The target was a Cupin 2 conserved barrel domain-containing protein from Bacteria candidate phyla.

Target sequence: MPYKLTKNTDVPKADKFGISLAVYSDIGDCGFVIVETQTGHNQEFYDVASTYHYIVLEGNGSFFLDDEEVPVEKGDHVSILPNTRIYYQGKMKLVLITNPAWKAENEVETKPTVW

Starting nanobody, numbered sequentially along the chain: QVQLVESGGGLVQAGDSLRLSCAASGRTSSVYAYAWFRQAPGKEREFVAAILSKGSLKYYADSVRGRFTISKDNAKNTVNLRMNSLKSEDTAIYYCAAGLSRDHLSILKPEAVDYWGQGTQVTVSS

Computed backbone of the complex, before any changes:
């Protein structure tokens, strides 16, 4: 089929580091995730291969990117190149697109964050 | 070749907690993800929880999210399932599973599991 519908009710759900994830399987080169959090991503990490695109669907907060605070609100998009340290804080719902699709071996955890 | 041995099952009362352990041995460096499945009498084996070998990403079935916690002890090479607020519906044989596929979502499907443990019985009385 030239398309794939994935119903949210069928999407695998994951949890890590203060965030909840709905992880969609894809038919292309990108990963697609809905992120929900009450507090933020409480582990600093970077990805050695993928560009991360976040779109804020609900709420507001701050991304911390190589220690620079980047405030965000509903409707904002932030693009993050590989090898950039990331964590974030806030009550938010986000779309995350990873290009290429996320692989566990490409993610490096650096240190836990405290808020 | 990976061997998985479960322990920690038993009979408990509804509302109790229980901790299952899975000891992994053999060529564990090839394992991409570990999971727990369960099978109640007359039902098919169903996914419960999964953790990637690197230990950061954890998946849960909707029926156990918020009650169960999967974790991995890399030093002991064990995968643990802490089960809180147990219900009679949680009664089942619990199986440890290991997957070699680098598609991290494949471990969620029993037909894609590469290695199974023998299972451990959990019985929750009302």
């Amino acid at each position: 089929m030239p398309y794939k519908l994935t119903k949210n009710t069928d999407v695998p759900k994951a949890d890590k580091f203060g965030i909840s994830l709905a992880v969609y399987s894809d038919i292309g080169d990108c990963g697609f995730v809905i992120v929900e959090t009450q507090t933020g991503h409480n582990q600093e990490f970077y990805d050695v291969a993928s560009t991360y695109h976040y779109i804020v669907l609900e709420g507001n907060g701050s991304f911390f990117l190589d220690d620079e605070e980047v405030p965000v609100e509903k409707g904002d998009h932030v693009s993050i190149l590989p090898n950039t340290r990331i964590y974030y804080q806030g009550k938010m719902k986000l779309v995350l697109i990873t290009n290429p699709a996320w692989k566990a071996e490409n993610e490096v955890e650096t240190k836990p964050t405290v808020w | 070749q990976v061997q998985l041995v479960e322990s920690g099952g038993g009979l408990v009362q509804a509302g109790d907690s229980l901790r299952l352990s899975c000891a992994a041995s053999g060529r564990t460096s090839s394992v991409y993800a570990y999971a727990w499945f369960r099978q109640a009498p007359g039902k098919e084996r169903e996914f419960v929880a999964a953790i990637l070998s690197k230990g950061s990403l954890k998946y849960y079935a909707d029926s156990v999210r918020g009650r169960f916690t999967i974790s991995k002890d890399n030093a002991k090479n064990t995968v643990n399932l802490r089960m809180n607020s147990l219900k009679s519906e949680d009664t089942a044989i619990y199986y440890c599973a290991a997957g070699l596929s680098r598609d991290h979502l494949s471990i969620l499907k029993p037909e894609a599991v590469d290695y199974w443990g023998q299972g451990t019985q959990v019985t929750v009385s009302s």

All structures and binding effects described here were computed, and none was measured.

Round 1 tested K54R in CDR2, where the binder's Lys54 only grazed target Ala104 and Glu105. The variant was predicted to bind about as tightly as the starting design, which remained the current lead. Arg54 packed against target Glu105, but exchanging one long, positive side chain for another apparently added little.

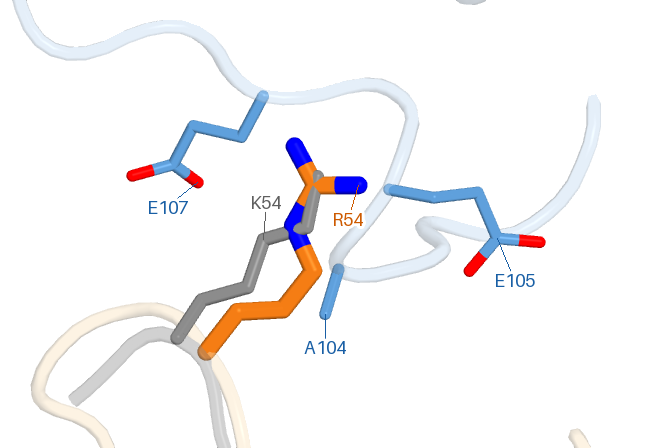
K54R beside target Ala104, Glu105 and Glu107, with the old side chain in gray, the new one in orange and target residues in blue. Throughout, dashed lines are the polar contacts of just the one model drawn; the text goes by what most predictions agree on, which may be fewer bonds.

Round 2 combined L52N and L57I in CDR2. Both leucines rested on target Trp102, and Leu57 also met target Ala14 and Lys16. The predicted effect on binding was unfavorable, and no reliable pose emerged. A polar asparagine or a β-branched isoleucine may have disturbed the packing around the tryptophan, but their effects could not be separated.

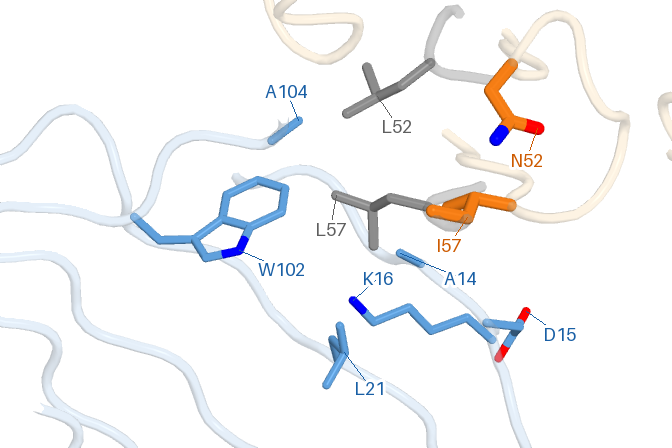
L52N and L57I near target Ala14, Lys16 and Trp102.

Round 3 introduced R102K in CDR3, where the binder's Arg102 made marginal contact with target Glu105. Predicted affinity was conserved, and the lead stayed unchanged. Lys102 was equally peripheral and kept the positive charge, which probably explained the tolerance.

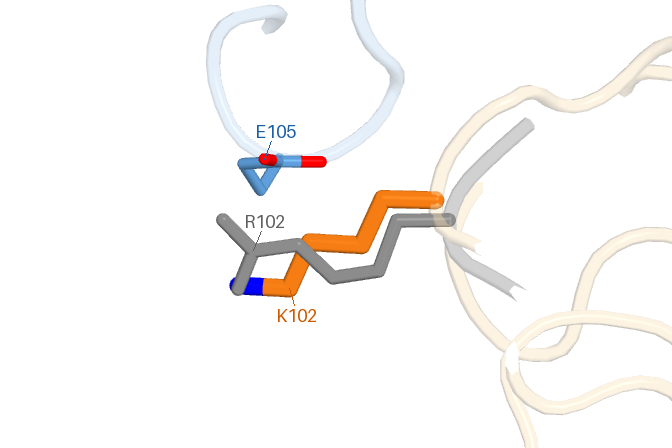
R102K beside target Glu105.

Round 4 tested L57F alone, replacing the leucine that lay against target Ala14, Lys16 and Trp102. The change was predicted to disfavor complex formation. Phe57 could not be placed with confidence, so the cause was unclear, although hydrophobicity alone evidently did not suffice here.

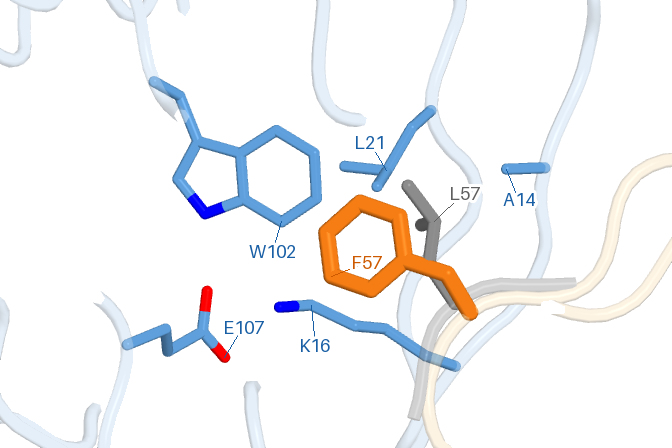
L57F among target Ala14, Lys16 and Trp102.

Round 5 made the CDR2 change Y59E. The binder's Tyr59 lay across target Pro12, Lys13, Ala14 and Val23. The variant was predicted to bind less tightly than the current lead and had no dependable pose. Glutamate probably covered this largely nonpolar patch poorly, while bringing a charge that would be costly to bury.

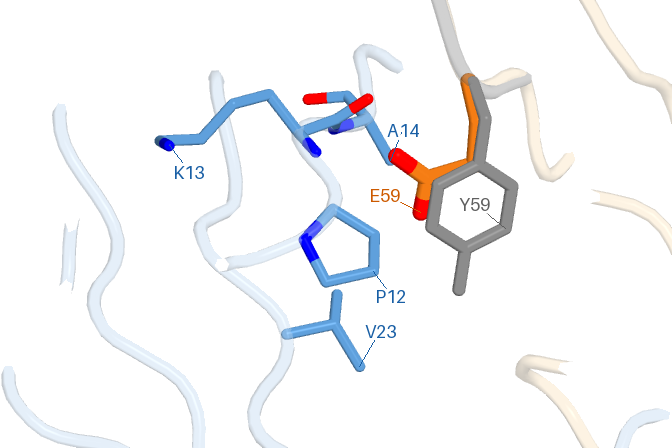
Y59E overlaid on the earlier pose, with target Pro12, Lys13, Ala14 and Val23.

Round 6 replaced the same tyrosine, on the same patch, through Y59R. The computed effect was unfavorable, and the binding geometry was again uncertain. Since both charges fared poorly, loss of the aromatic ring was a likelier cause than the sign of the charge.

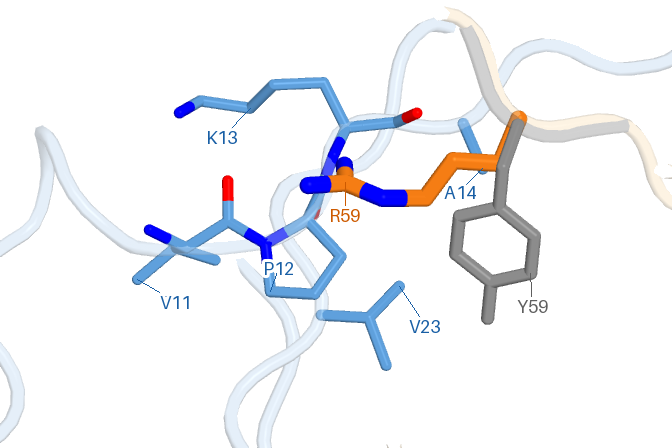
Y59R overlaid on the earlier pose, with target Val11, Pro12, Lys13, Ala14 and Val23.

Round 7 paired Y32W in CDR1 with S56K in CDR2. The binder's Tyr32 hydrogen-bonded to target Glu105 and the backbone of target Ala104, while its Ser56 touched target Phe17 and hydrogen-bonded to target Glu109. Together, the changes compromised predicted affinity and left no credible pose. Each removed a hydroxyl and added bulk, so either could have been responsible.

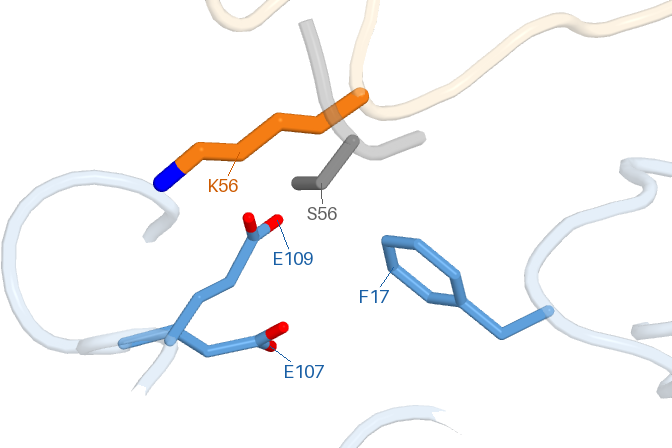
S56K near target Phe17, Glu107 and Glu109.

Round 8 combined Y32K and Y59N, replacing the tyrosine bonded to target Ala104 and Glu105 and the one covering target Pro12, Lys13, Ala14 and Val23. The pair was predicted to disfavor complex formation, and the pose was unresolved. The result fitted a need for the ring at binder position 59, though Y32K may also have contributed.

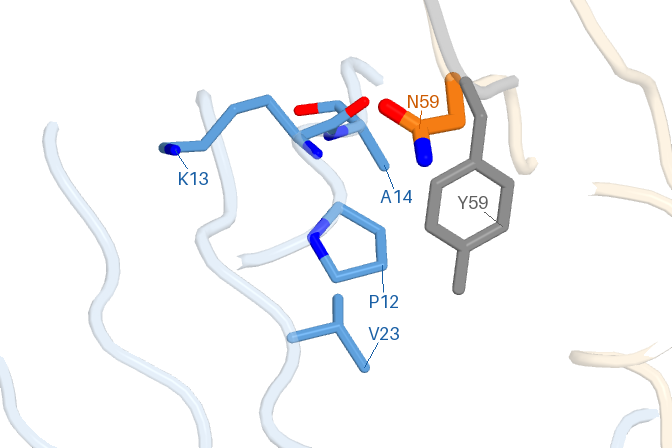
Y59N overlaid on the earlier pose, with target Pro12, Lys13, Ala14 and Val23.

Round 9 tested L108F in CDR3, where the binder's Leu108 packed against target Pro12. The variant was predicted to bind more tightly and became the current lead. Phe108 kept that contact, and the gain plausibly reflected how well aromatic faces stack on proline rings.

Other contacts adjusted as well. The binder's His104 reached target Val23, its Leu105 reached target Val11, and its Arg65 traded packing on target Lys13 for a hydrogen bond to that residue's backbone. Hydrogen bonds from binder Tyr32 to target Glu105 and from the binder's Tyr60 backbone to target Lys13 were lost.

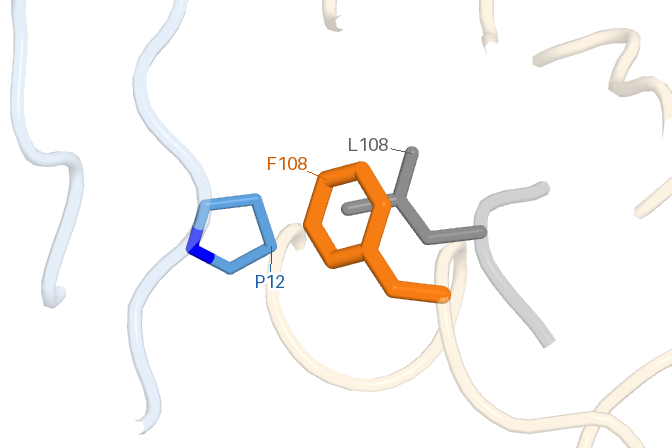
L108F against target Pro12.

Round 10 added H104Y in CDR3 to the new lead, whose His104 touched target Val23 and Trp102. The predicted effect was strongly unfavorable, with no trustworthy pose. The larger ring may have fitted poorly with the neighboring side chains as they then stood.

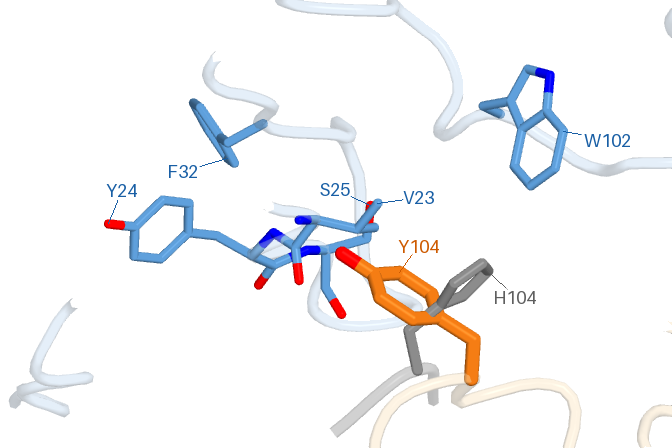
H104Y overlaid on the earlier pose, with target Val23, Tyr24, Ser25 and Trp102.

Round 11 introduced S56D at the serine that contacted target Phe17 and hydrogen-bonded to target Glu109. Predicted affinity was severely compromised, and the complex could not be modelled reliably. Aspartate would have replaced a hydrogen-bond donor with a negative charge beside the target's glutamate, making repulsion a likely cause.

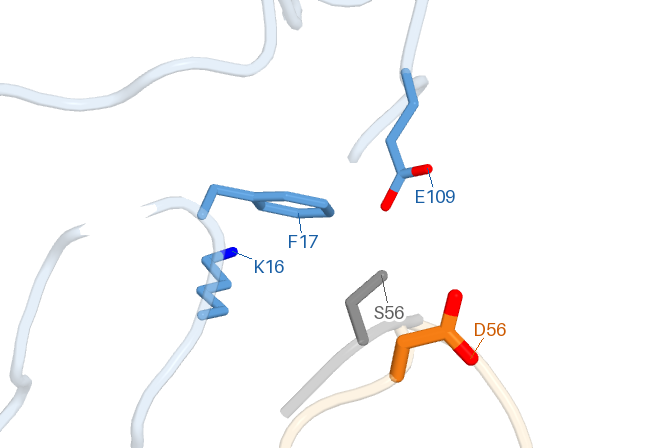
S56D near target Lys16, Phe17 and Glu109.

Round 12 tested D103W in CDR3, where the binder's Asp103 only brushed target Ser25. The change was predicted to strongly disfavor complex formation and yielded no convincing pose. So slight a contact did not explain the loss, though crowding or an altered loop shape was possible.

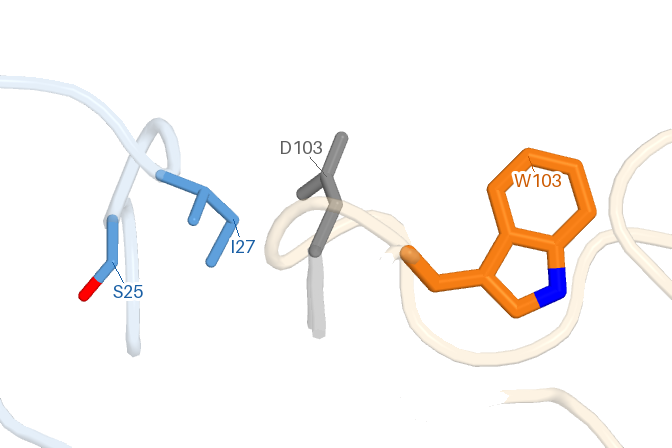
D103W overlaid on the earlier pose, with target Ser25 and Ile27.

Round 13 made the change K54I at the lysine that skimmed target Ala104 and Glu105. The variant was predicted to bind more tightly and became the current lead, now carrying K54I and L108F. Ile54 packed against both target residues, while binder Arg65 lost its hydrogen bond to the backbone of target Lys13. Given the neutral result with arginine, compact nonpolar packing seemed more useful here than positive charge.

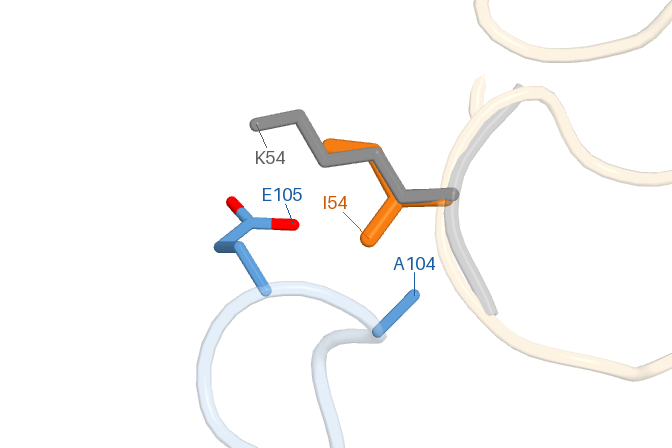
K54I against target Ala104 and Glu105.

Round 14 applied H104Y to this lead, in which His104 packed only on target Val23. The computed effect was strongly unfavorable, and the pose was indeterminate. Isoleucine at binder position 54 had evidently not relieved whatever hindered the tyrosine.

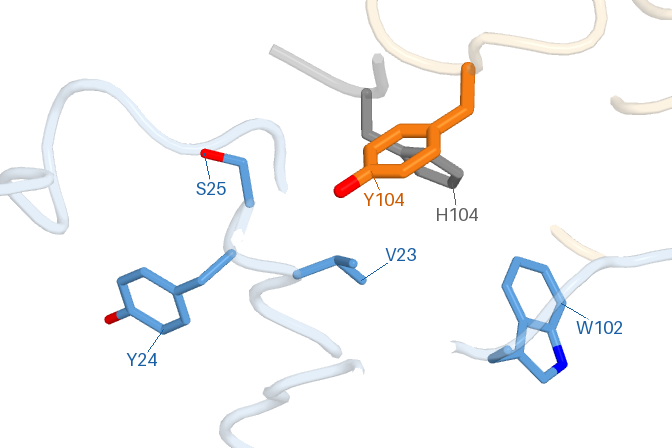
H104Y near target Val23, Tyr24, Ser25 and Trp102.

Round 15 introduced L105W in CDR3, replacing a leucine that touched target Val11 and Ser25. Predicted affinity was reduced, and the change was dropped. Trp105 spread over target Val23, Tyr24, Ser25 and Asp26, and the binder shifted. Its Tyr60 regained the backbone bond to target Lys13, and its Asp62 met target Thr9 and Lys13. However, binder Ser56 lost target Phe17 and Glu109, and binder Lys58 lost its backbone bond to target Asp15. The new CDR3 packing apparently did not repay these CDR2 losses.

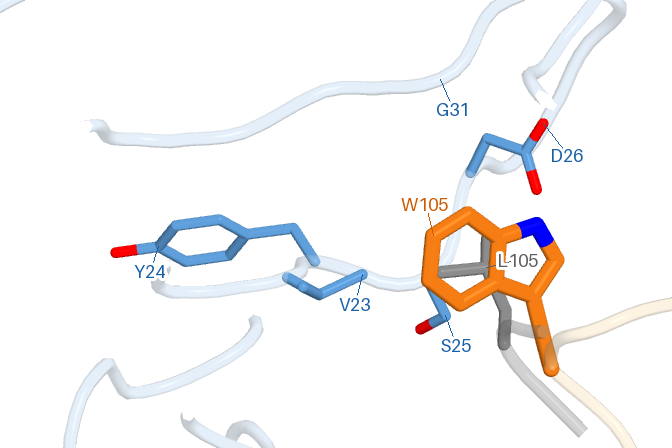
L105W with the old binder laid onto the new pose, beside target Val23, Tyr24, Ser25 and Asp26.

Round 16 combined L57W and H104Y. In the lead, Leu57 packed on target Lys16 and Trp102, and His104 on target Val23. The pair was predicted to favor complex formation, and the variant became the current lead. Trp57 kept the leucine's contacts and added target Phe17, while Tyr104 touched both target Val23 and Trp102.

The binder also shifted, giving up the same Ser56 and Lys58 contacts as in round 15. In exchange, its Tyr32 regained the hydrogen bond to target Glu105, its framework Phe47 met target Pro12, and its Gly55 backbone hydrogen-bonded to target Lys16. Because H104Y alone had fared badly on the same lead, Trp57 probably allowed a pose that accommodated the tyrosine. L57W was not tested alone, so its independent value remained unknown.

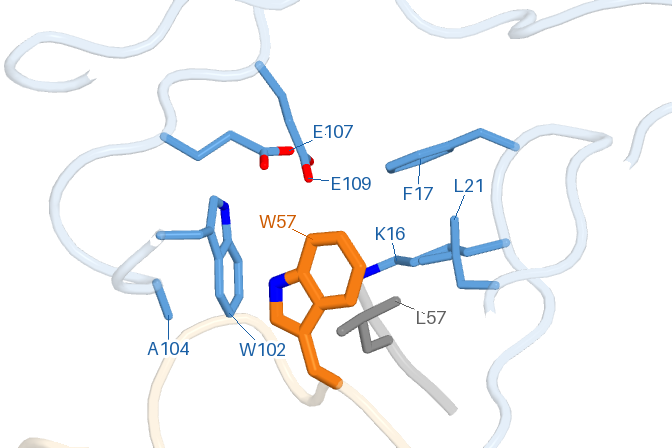
L57W among target Lys16, Phe17 and Trp102.

Round 17 paired G55F in CDR2 with K109N in CDR3. The binder's Gly55 made the backbone bond to target Lys16, and its Lys109 lay at the edge of contact with target Asp26. The variant was predicted to bind far less tightly than the current lead and had no well-defined pose. Replacing glycine may have strained the loop, but a contribution from the lost positive charge could not be excluded.

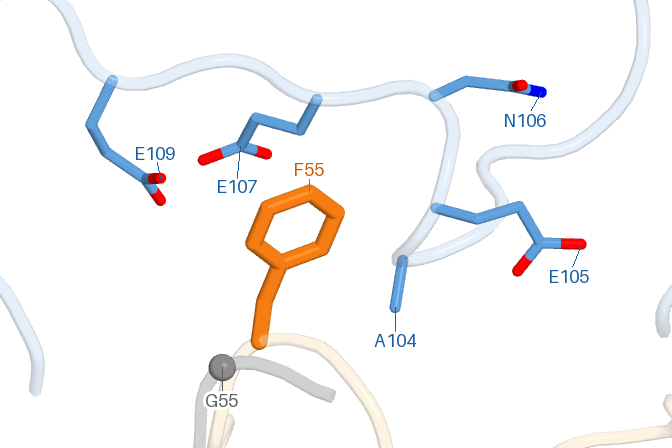
G55F near target Ala104, Glu105, Glu107 and Glu109.

The best design was therefore the round 16 variant, carrying K54I, L57W, H104Y and L108F. It was predicted to bind far better than the starting nanobody, although its modelled interface was only moderately confident.

Final sequence: QVQLVESGGGLVQAGDSLRLSCAASGRTSSVYAYAWFRQAPGKEREFVAAILSIGSWKYYADSVRGRFTISKDNAKNTVNLRMNSLKSEDTAIYYCAAGLSRDYLSIFKPEAVDYWGQGTQVTVSS

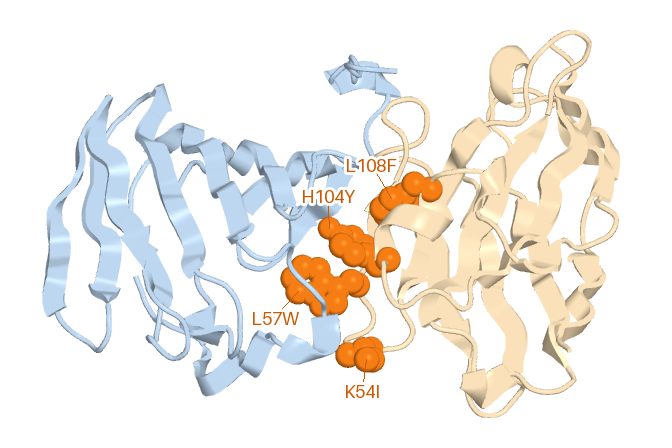
The final complex, with the target in pale blue, the binder in pale orange and the side chains that differ from the start as orange spheres.

Overall, the predictions favored aromatic and aliphatic cover of two target patches. Around target Pro12, Ala14 and Val23, they favored tyrosine at binder position 59 and phenylalanine at 108, with framework Phe47 also on the proline. Around target Trp102, they favored Leu52 with Trp57 and Tyr104 as a pair, extending to target Lys16, Phe17 and Val23. Nearby, isoleucine at binder position 54 suited target Ala104 and Glu105 better than a long, positive side chain.

Polar contacts bordered these patches in the final model. Binder Tyr32 and Arg102 engaged target Glu105, and the backbones of binder Gly55 and Tyr60 bonded to target Lys16 and Lys13, respectively. Framework Asp62 and Arg65 formed salt bridges with target Lys13 and Asp15, respectively, though neither was varied.

The predictions argued against charge at binder position 59, aspartate at 56, phenylalanine at 57, tryptophan at 103 or 105, and Tyr104 without Trp57. Changes at binder positions 32, 52, 55 and 109 fared poorly only in pairs, so the case for retaining those residues was weaker. Added bulk was favored only where it improved packing in a pose that the rest of the interface could support.